The binder covers a patch of its target, a multidrug transporter from Eubacteriales, where helices lie beside a short strand. The patch offers aromatic and aliphatic side chains, an exposed backbone edge and a rim rich in lysine and arginine. The target sequence may represent just one domain of the protein.

Target sequence: MDWSKADWKLFCACIGEWQETYIKRLNEQYIEILSGDGLASDKFWKLNQRIQEDKKNLGVKMSLRKPDIALTLVNLLNENVISLDDLNGFSKELQENVKQLKTRLVERE

Starting design, a 66-residue minibinder: QSYSEVTFTFPLNASHDEMFDAQYDYLDELKEVDPEAYERARVVYEPPQSPGTRTFTIVIEDDDDQ

A model of the two together, with the target as the first chain:
């Protein structure tokens, strides 16, 4: 699905805020790791492992190929980076496409 | 395999319109000049490693061996 200019512009305006909010949630989890009982070195290496895993999440780093915004939005929804309410400003055509794709992916699971 | 990479860097106070226009104009021109490169292009969004900036990177994987 080709992006409309308006949908692309809105996505570019939102993605930074979505990622920042997601990273704030990760930081709370990192604090919990460091605050628990146990050896300081175990906490250090657990935090390192979690950061390396989390760097791969769309809420931290995203690569947008062939401007496929509908699939990208479905993936962000499935990873709980965004909610359906975050889509309200996008075109109705895009919102419908996202809902259809999300339904198909759920049915296959 | 080789590829091209272009990073656009803005101060923190840059508007979202300014950042979008740079991205859109680059990709729009690429689509006109080299549609196959456009199809291989991707935009990478991630927190910048240098505080005090906003960035995005456009990556194009070239298949010159083909």
């Amino acid at each position: 699905m080709d992006w409309s200019k308006a949908d692309w512009k809105l996505f570019c305006a939102c993605i930074g805020e979505w990622q920042e909010t997601y990273i704030k949630r990760l930081n709370e989890q990192y604090i919990e790791i460091l605050s628990g009982d146990g050896l300081a070195s175990d906490k250090f290496w657990k935090l390192n492992q979690r950061i390396q895993e989390d760097k791969k999440n769309l809420g931290v780093k995203m690569s947008l190929r062939k401007p496929d915004i509908a699939l990208t939005l479905v993936n962000l929804l499935n990873e709980n980076v965004i909610s359906l309410d975050d889509l309200n400003g996008f075109s109705k055509e895009l919102q419908e496409n996202v809902k259809q794709l999300k339904t198909r992916l759920v049915e296959r699971e | 395999q080789s590829y091209s990479e272009v990073t656009f860097t803005f101060p923190l106070n840059a508007s979202h319109d300014e950042m979008f226009d740079a991205q859109y104009d680059y990709l729009d021109e690429l689509k006109e000049v080299d549609p196959e490169a456009y199809e291989r292009a991707r935009v990478v969004y991630e927190p910048p490693q240098s505080p005090g900036t906003r960035t995005f990177t456009i990556v194009i994987e070239d298949d010159d061996d083909q």

At the outset, the binder's first helix lies across target Lys5, Trp8, Lys9, Cys12 and Ala13. Its second strand, from Arg42 to Tyr45, pairs with the target strand from Met62 to Leu64. All structures and binding effects described here are computed predictions, not experimental findings. Each candidate is made from the best design so far, the incumbent, and compared with it.

The first candidate changes phenylalanine 20 to tyrosine and leucine 27 to lysine, and predicted affinity increases greatly. Both positions are in the binder's first helix. The phenylalanine touches target Lys5, Trp8, Lys9 and Cys12, whereas the tyrosine keeps only Trp8 and Lys9. Leu27 rests against target Trp8, which the lysine only grazes. On the binder strand, Arg42 gains a hydrogen bond to the backbone of target Ser63, contact with Leu64 and a salt bridge with Asp68. The gain may come from this better seating of the strand, though the candidate cannot show which substitution is responsible. It becomes the incumbent.

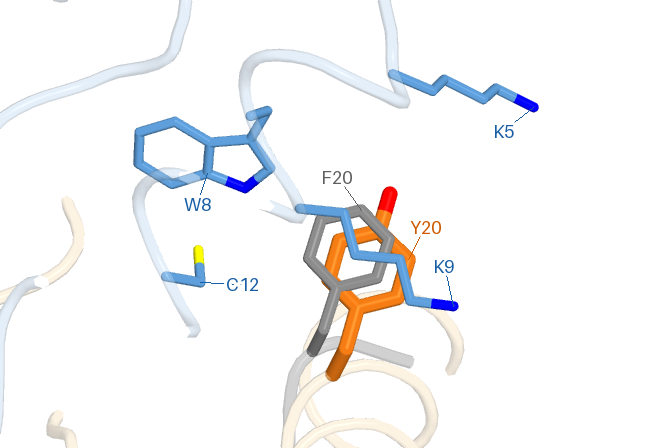
Phenylalanine 20 to tyrosine beside target Lys5, Trp8, Lys9 and Cys12, with the old side chain gray, the new one orange and target residues blue. Throughout, dashed lines are the polar contacts of just the one model drawn; the text goes by what most predictions agree on, which may be fewer bonds.

Reverting tyrosine 20 to phenylalanine leaves predicted affinity essentially unchanged. The ring regains target Lys5 and Cys12 while keeping Trp8 and Lys9, so either aromatic residue appears to suit this largely nonpolar contact. Because this candidate differs from the start only by Lys27, it also assigns the earlier gain to that lysine. The effect is probably indirect, given how little Lys27 touches the target. The incumbent stays, with Tyr20.

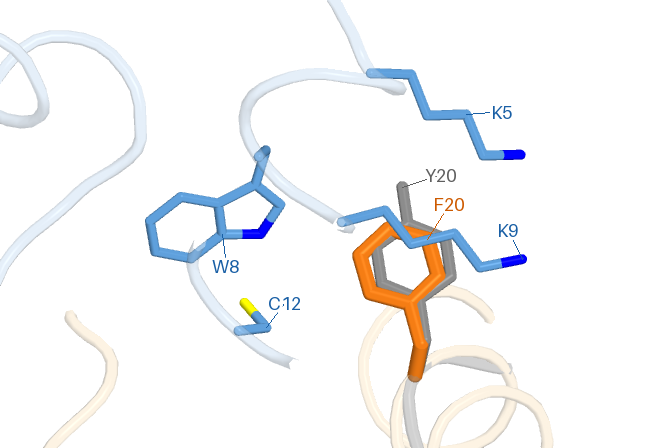
Tyrosine 20 to phenylalanine, with target Lys5, Trp8, Lys9 and Cys12.

The next candidate combines lysine 27 to leucine, valine 44 to methionine, tyrosine 45 to valine and proline 47 to glutamine. Predicted affinity decreases sharply. Val45 preserves the strand's backbone hydrogen bonds but loses target Cys12 and Leu64, as might be expected when a short side chain replaces a ring. Met44 loses target Lys61, and in the following loop Gln47 trades target Ile23 for Gly16 and a hydrogen bond to Gln19. Leu27 touches target Trp8 and Lys66, yet its return undoes the earlier beneficial substitution. Any of these changes could contribute.

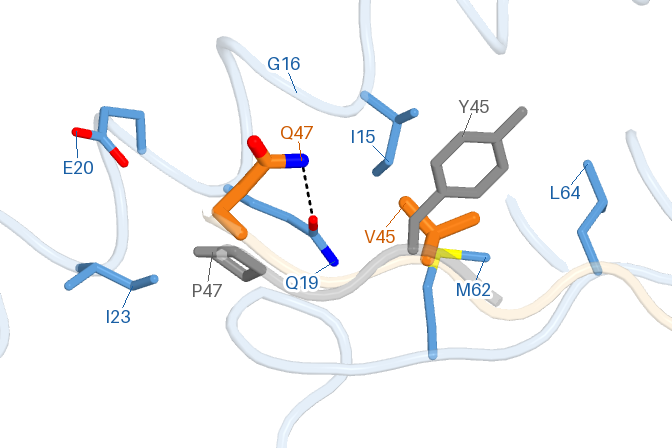
Tyrosine 45 to valine and proline 47 to glutamine, with target Ile15, Gly16, Gln19, Glu20, Ile23, Met62 and Leu64.

With histidine 16 to isoleucine and arginine 42 to serine, there is a large decrease in predicted affinity. Ile16, in the first helix, touches target Ala13 just as the histidine does. Ser42 keeps contact with target Arg65 but gives up the hydrogen bonds to Ser63, the contact with Leu64 and the salt bridge with Asp68. Binder Gln23 and Val43 also lose target Trp8. Removing the long, charged arginine is the likelier cause, although it is not tested alone.

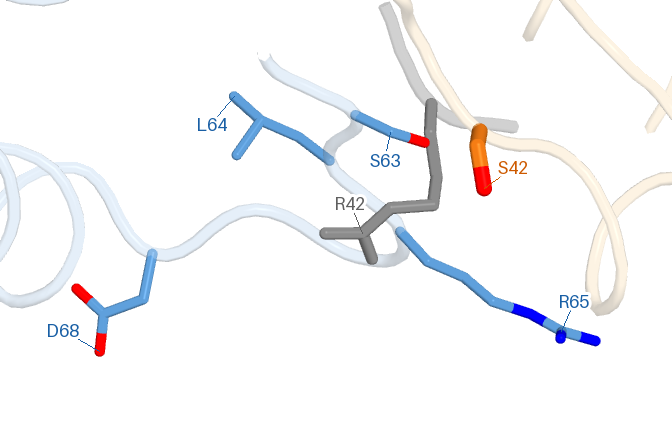
Arginine 42 to serine, with target Ser63, Leu64, Arg65 and Asp68.

Changing tyrosine 45 to arginine and glutamate 46 to glutamine decreases predicted affinity steeply. No reliable bound arrangement emerges, so only the old contacts can guide an explanation. Tyr45 sits among target Cys12, Ile15, Met62 and Leu64, a hydrophobic pocket that would be expected to resist a charged group. Glu46, just past the strand, forms a salt bridge with target Lys61 that neutral glutamine cannot make.

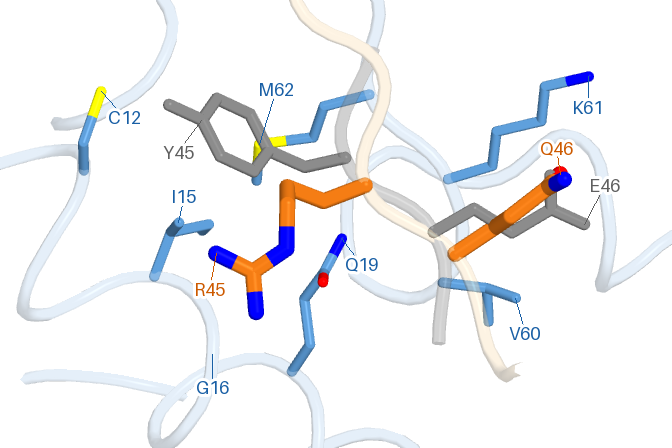
Tyrosine 45 to arginine and glutamate 46 to glutamine, with target Cys12, Ile15, Gly16, Gln19, Val60, Lys61 and Met62.

Another candidate carries lysine 27 to alanine, glutamate 39 to arginine, tyrosine 45 to phenylalanine and glutamate 46 to tyrosine. Predicted affinity decreases greatly, and the binder's placement is again uncertain. Phenylalanine is a conservative choice for the pocket, but Lys27 is gone and so is the charge that pairs with target Lys61. Position 39, in the binder's second helix, also turns positive near target Arg65, which the glutamate brushes. These effects cannot be separated.

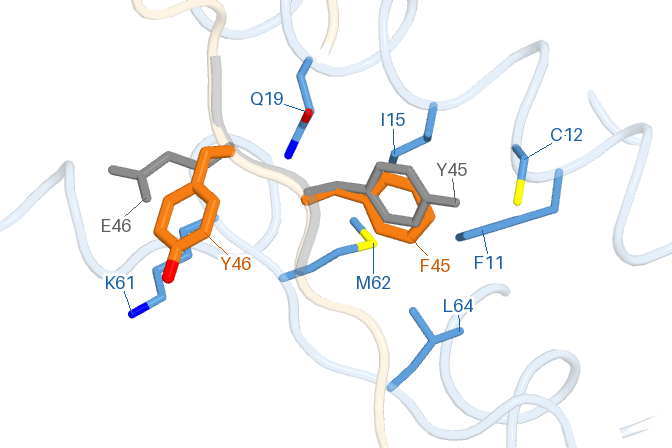
Tyrosine 45 to phenylalanine and glutamate 46 to tyrosine, with target Phe11, Cys12, Ile15, Gln19, Lys61, Met62 and Leu64.

Histidine 16 to valine, together with lysine 27 to phenylalanine, brings a large decrease in predicted affinity. Val16 still meets target Ala13, while Phe27 finds no lasting partner on the target. Farther away, binder Arg42 still touches target Ser63 but loses its hydrogen bonds there and its contact with Leu64. Making these helix positions hydrophobic may shift how the strand sits, though the local contacts do not show how.

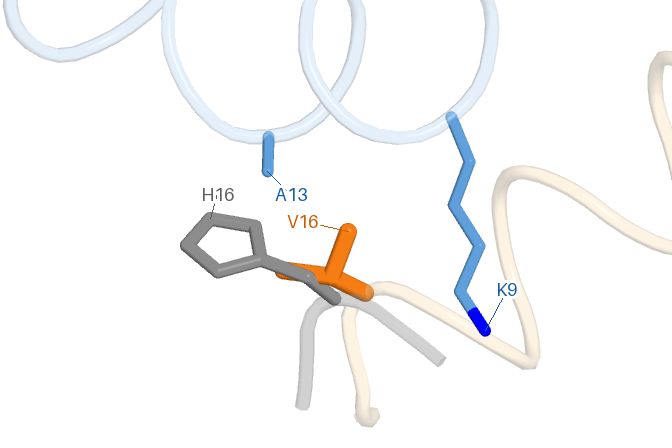
Histidine 16 to valine, with target Lys9 and Ala13.

When histidine 16 to arginine, tyrosine 24 to methionine, alanine 41 to isoleucine and proline 47 to glycine are made together, predicted affinity decreases markedly. The modelled complex is too uncertain to read. In the incumbent, these positions lie at target Ala13, Lys5, Arg65 and Ile23, respectively, with Ala41 making only a glancing contact from the loop before the strand. Glycine could loosen the loop that proline holds against Ile23, and arginine adds positive charge near a lysine-rich helix, but both explanations are conjecture.

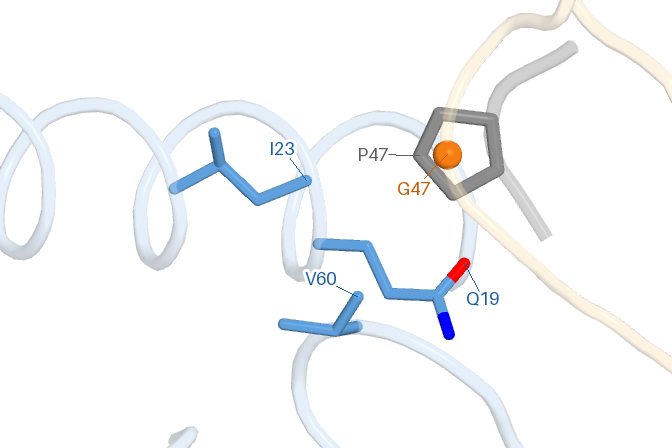
Proline 47 to glycine, with target Gln19, Ile23 and Val60.

Pairing tyrosine 45 to leucine with glutamate 46 to arginine also decreases predicted affinity by a wide margin, and no trustworthy binding geometry is found. Leucine is hydrophobic but may fill the pocket at target Ile15, Met62 and Leu64 less well than a ring. Arg46 replaces the partner of target Lys61 with a charge that should repel it.

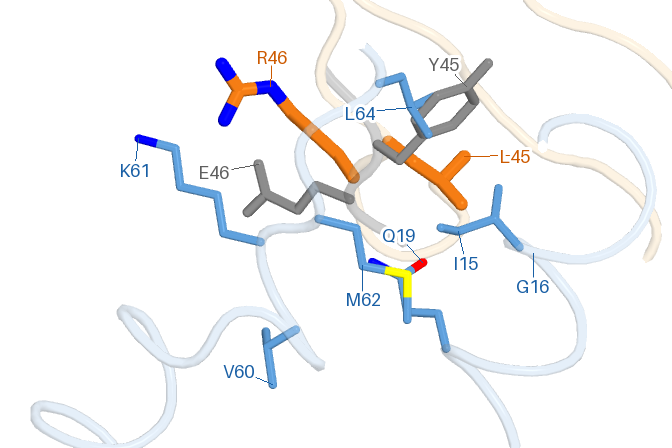
Tyrosine 45 to leucine and glutamate 46 to arginine, with target Ile15, Gly16, Gln19, Val60, Lys61, Met62 and Leu64.

For histidine 16 to asparagine alone, predicted affinity increases. Both side chains touch target Ala13, so the contacts do not explain the difference. A compact amide able to donate and accept hydrogen bonds may simply suit this edge of the interface better. The candidate becomes the incumbent, carrying Asn16, Tyr20 and Lys27.

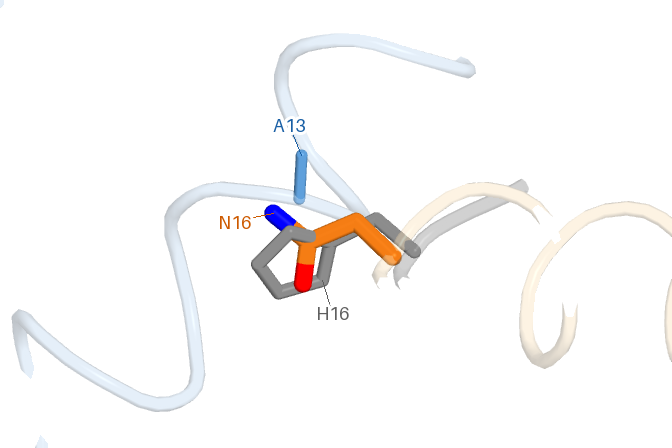
Histidine 16 to asparagine, with target Ala13.

Substituting valine 44 to threonine decreases predicted affinity. Valine lies against target Lys61 and Ser63, while threonine keeps Lys61 and hydrogen bonds to Ser63. The two residues are nearly the same shape, which suggests that the new bond does not repay the loss of a methyl group and the cost of taking a hydroxyl out of water.

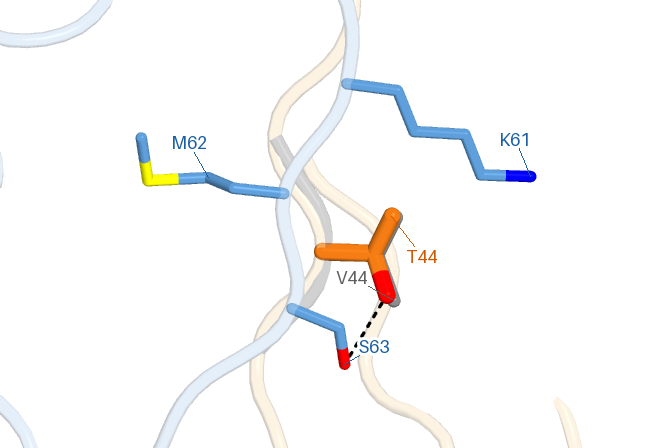
Valine 44 to threonine, with target Lys61, Met62 and Ser63.

Alanine 41 to leucine and arginine 42 to phenylalanine together yield a steep decrease in predicted affinity. Leu41, like alanine, only skims target Arg65. Phe42 rests against target Ser63 and Arg65 but cannot reproduce the arginine's hydrogen bonds or its salt bridge with Asp68. Binder Gln23 and Val43 lose packing against target Trp8 as well. Taken with the serine variant, this suggests that position 42 needs polar chemistry as well as reach.

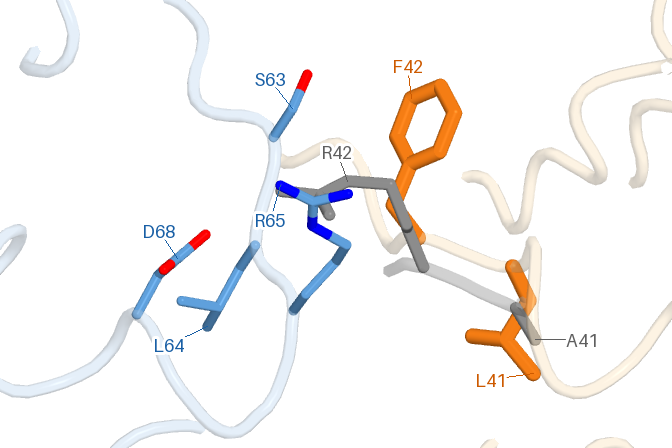
Arginine 42 to phenylalanine and alanine 41 to leucine, with target Ser63, Leu64, Arg65 and Asp68.

A candidate with lysine 27 to leucine and threonine 53 to isoleucine shows a large decrease in predicted affinity. Neither new residue touches the target consistently, and position 53, on the binder's third strand, has no stable contact beforehand either. Binder Arg42 loses its salt bridge with target Asp68, and Val43 loses target Trp8. That salt bridge is also absent from the starting design, which has Leu27, so the leucine is the stronger suspect.

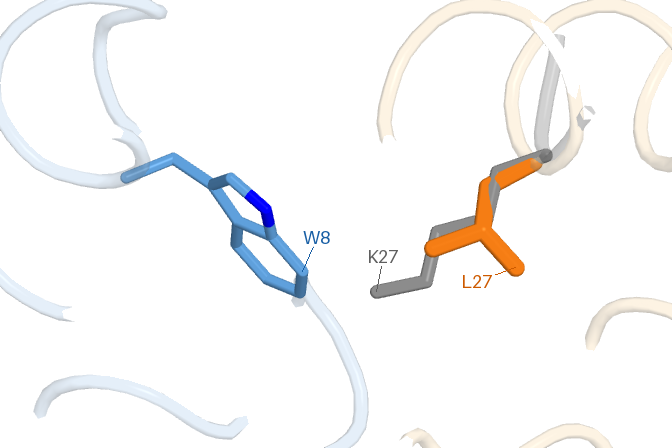
Lysine 27 to leucine near target Trp8, with the old binder overlaid on the new pose.

After alanine 41 to serine and glutamate 46 to leucine, predicted affinity decreases substantially. Ser41 remains at the fringe of target Arg65. Leu46 still touches target Lys61, but without a salt bridge, and neighboring binder Tyr45 gains target Cys12 while losing Met62 and Leu64. The glutamate may therefore help position the ring in its pocket, although a contribution from Ser41 cannot be excluded.

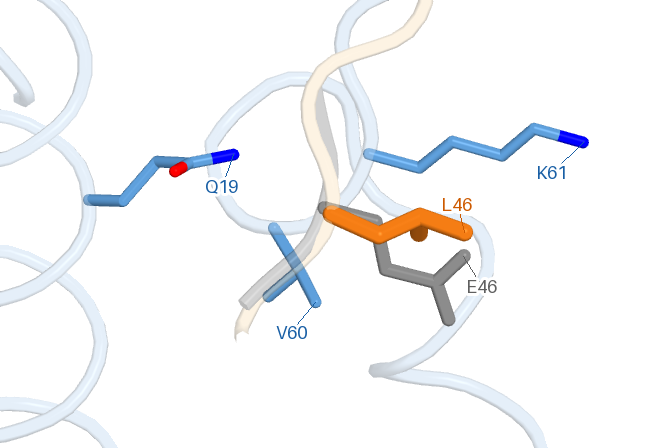
Glutamate 46 to leucine, with target Gln19, Val60 and Lys61.

Tyrosine 20 to phenylalanine with tyrosine 45 to phenylalanine makes no appreciable difference to predicted affinity. Phe20 has the same partners as Tyr20 in this incumbent: target Lys5, Trp8, Lys9 and Cys12. Phe45 keeps target Ile15, Met62 and Leu64 and adds Trp8, Phe11 and Cys12. Its backbone hydrogen bonds to target Gln19 and Met62 persist. Both hydroxyls appear dispensable, but the broader contact brings no gain and the incumbent stays.

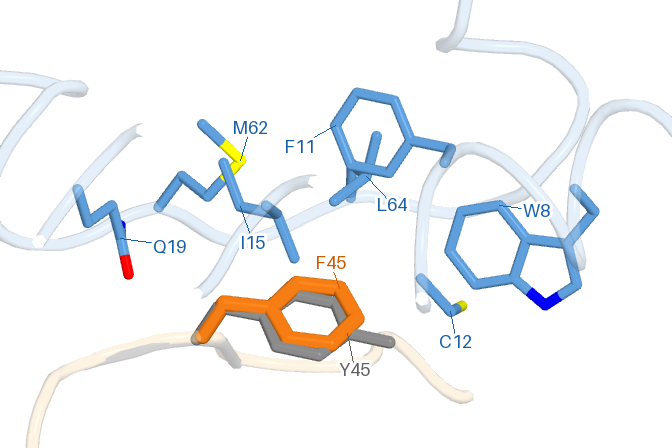
Tyrosine 45 to phenylalanine, with target Trp8, Phe11, Cys12, Ile15, Gln19, Met62 and Leu64.

Combining tyrosine 20 to phenylalanine, tyrosine 24 to glutamine, tyrosine 45 to phenylalanine and threonine 53 to isoleucine increases predicted affinity. Phe20 keeps its partners, and Phe45 adds target Phe11 and Cys12. Gln24 touches target Lys5 as the tyrosine does, and Ile53 makes no sustained target contact. Since the phenylalanine pair is neutral by itself, the gain seems to require Gln24, Ile53 or both, for reasons the contacts leave open. Isoleucine may stabilize the binder's own sheet, or glutamine may better suit the exposed rim. All four substitutions are carried forward.

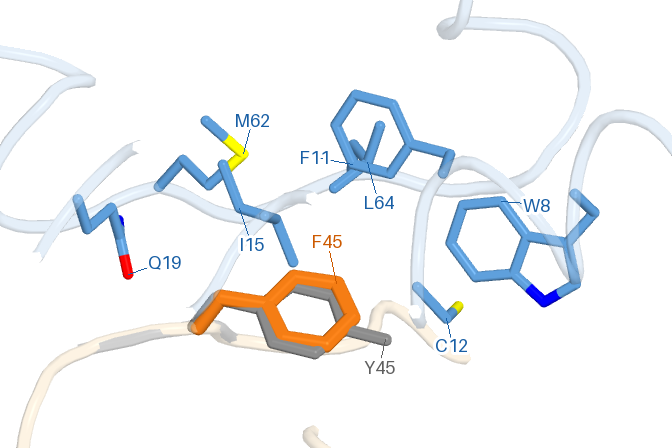
Tyrosine 45 to phenylalanine in the four-substitution candidate, with target Trp8, Phe11, Cys12, Ile15, Gln19, Met62 and Leu64.

This candidate is the best overall, with a confidently modelled interface and predicted affinity far above that of the start. It differs from the starting design at Asn16, Gln24, Lys27, Phe45 and Ile53.

Final design: QSYSEVTFTFPLNASNDEMFDAQQDYKDELKEVDPEAYERARVVFEPPQSPGIRTFTIVIEDDDDQ

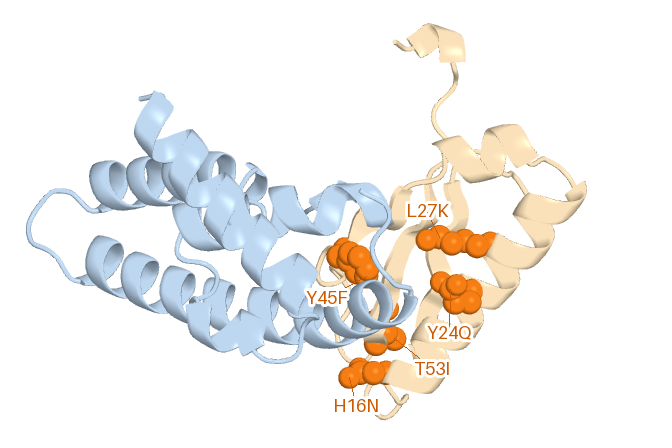
The whole final complex, with the target pale blue, the binder pale orange and side chains that differ from the start as orange spheres.

Against this target, the predictions favor a binder strand paired with the backbone of target Met62 and Leu64, with phenylalanine or tyrosine at position 45 filling the adjacent hydrophobic pocket. Around that ring, they favor Arg42 reaching target Ser63 and Asp68, valine over threonine at position 44, and Glu46 opposite target Lys61. Pro47 against target Ile23 is retained, though never varied alone.

On the binder helix, the favored pattern is an aromatic ring at position 20 amid polar residues. In the final model, Asn16 hydrogen bonds to the backbone of target Ala13, Asp17 pairs with Lys9, Gln23 hydrogen bonds to Trp8 and Gln24 lies against Lys5. Lysine is preferred at position 27 despite having almost no direct contact.

The predictions argue against hydrophobic residues at positions 16 and 27, a nonaromatic residue at 45, and loss of the charge at 42 or 46. Apart from the comparison of leucine and lysine at 27, these cautions rest on combined substitutions and are less certain for any single position.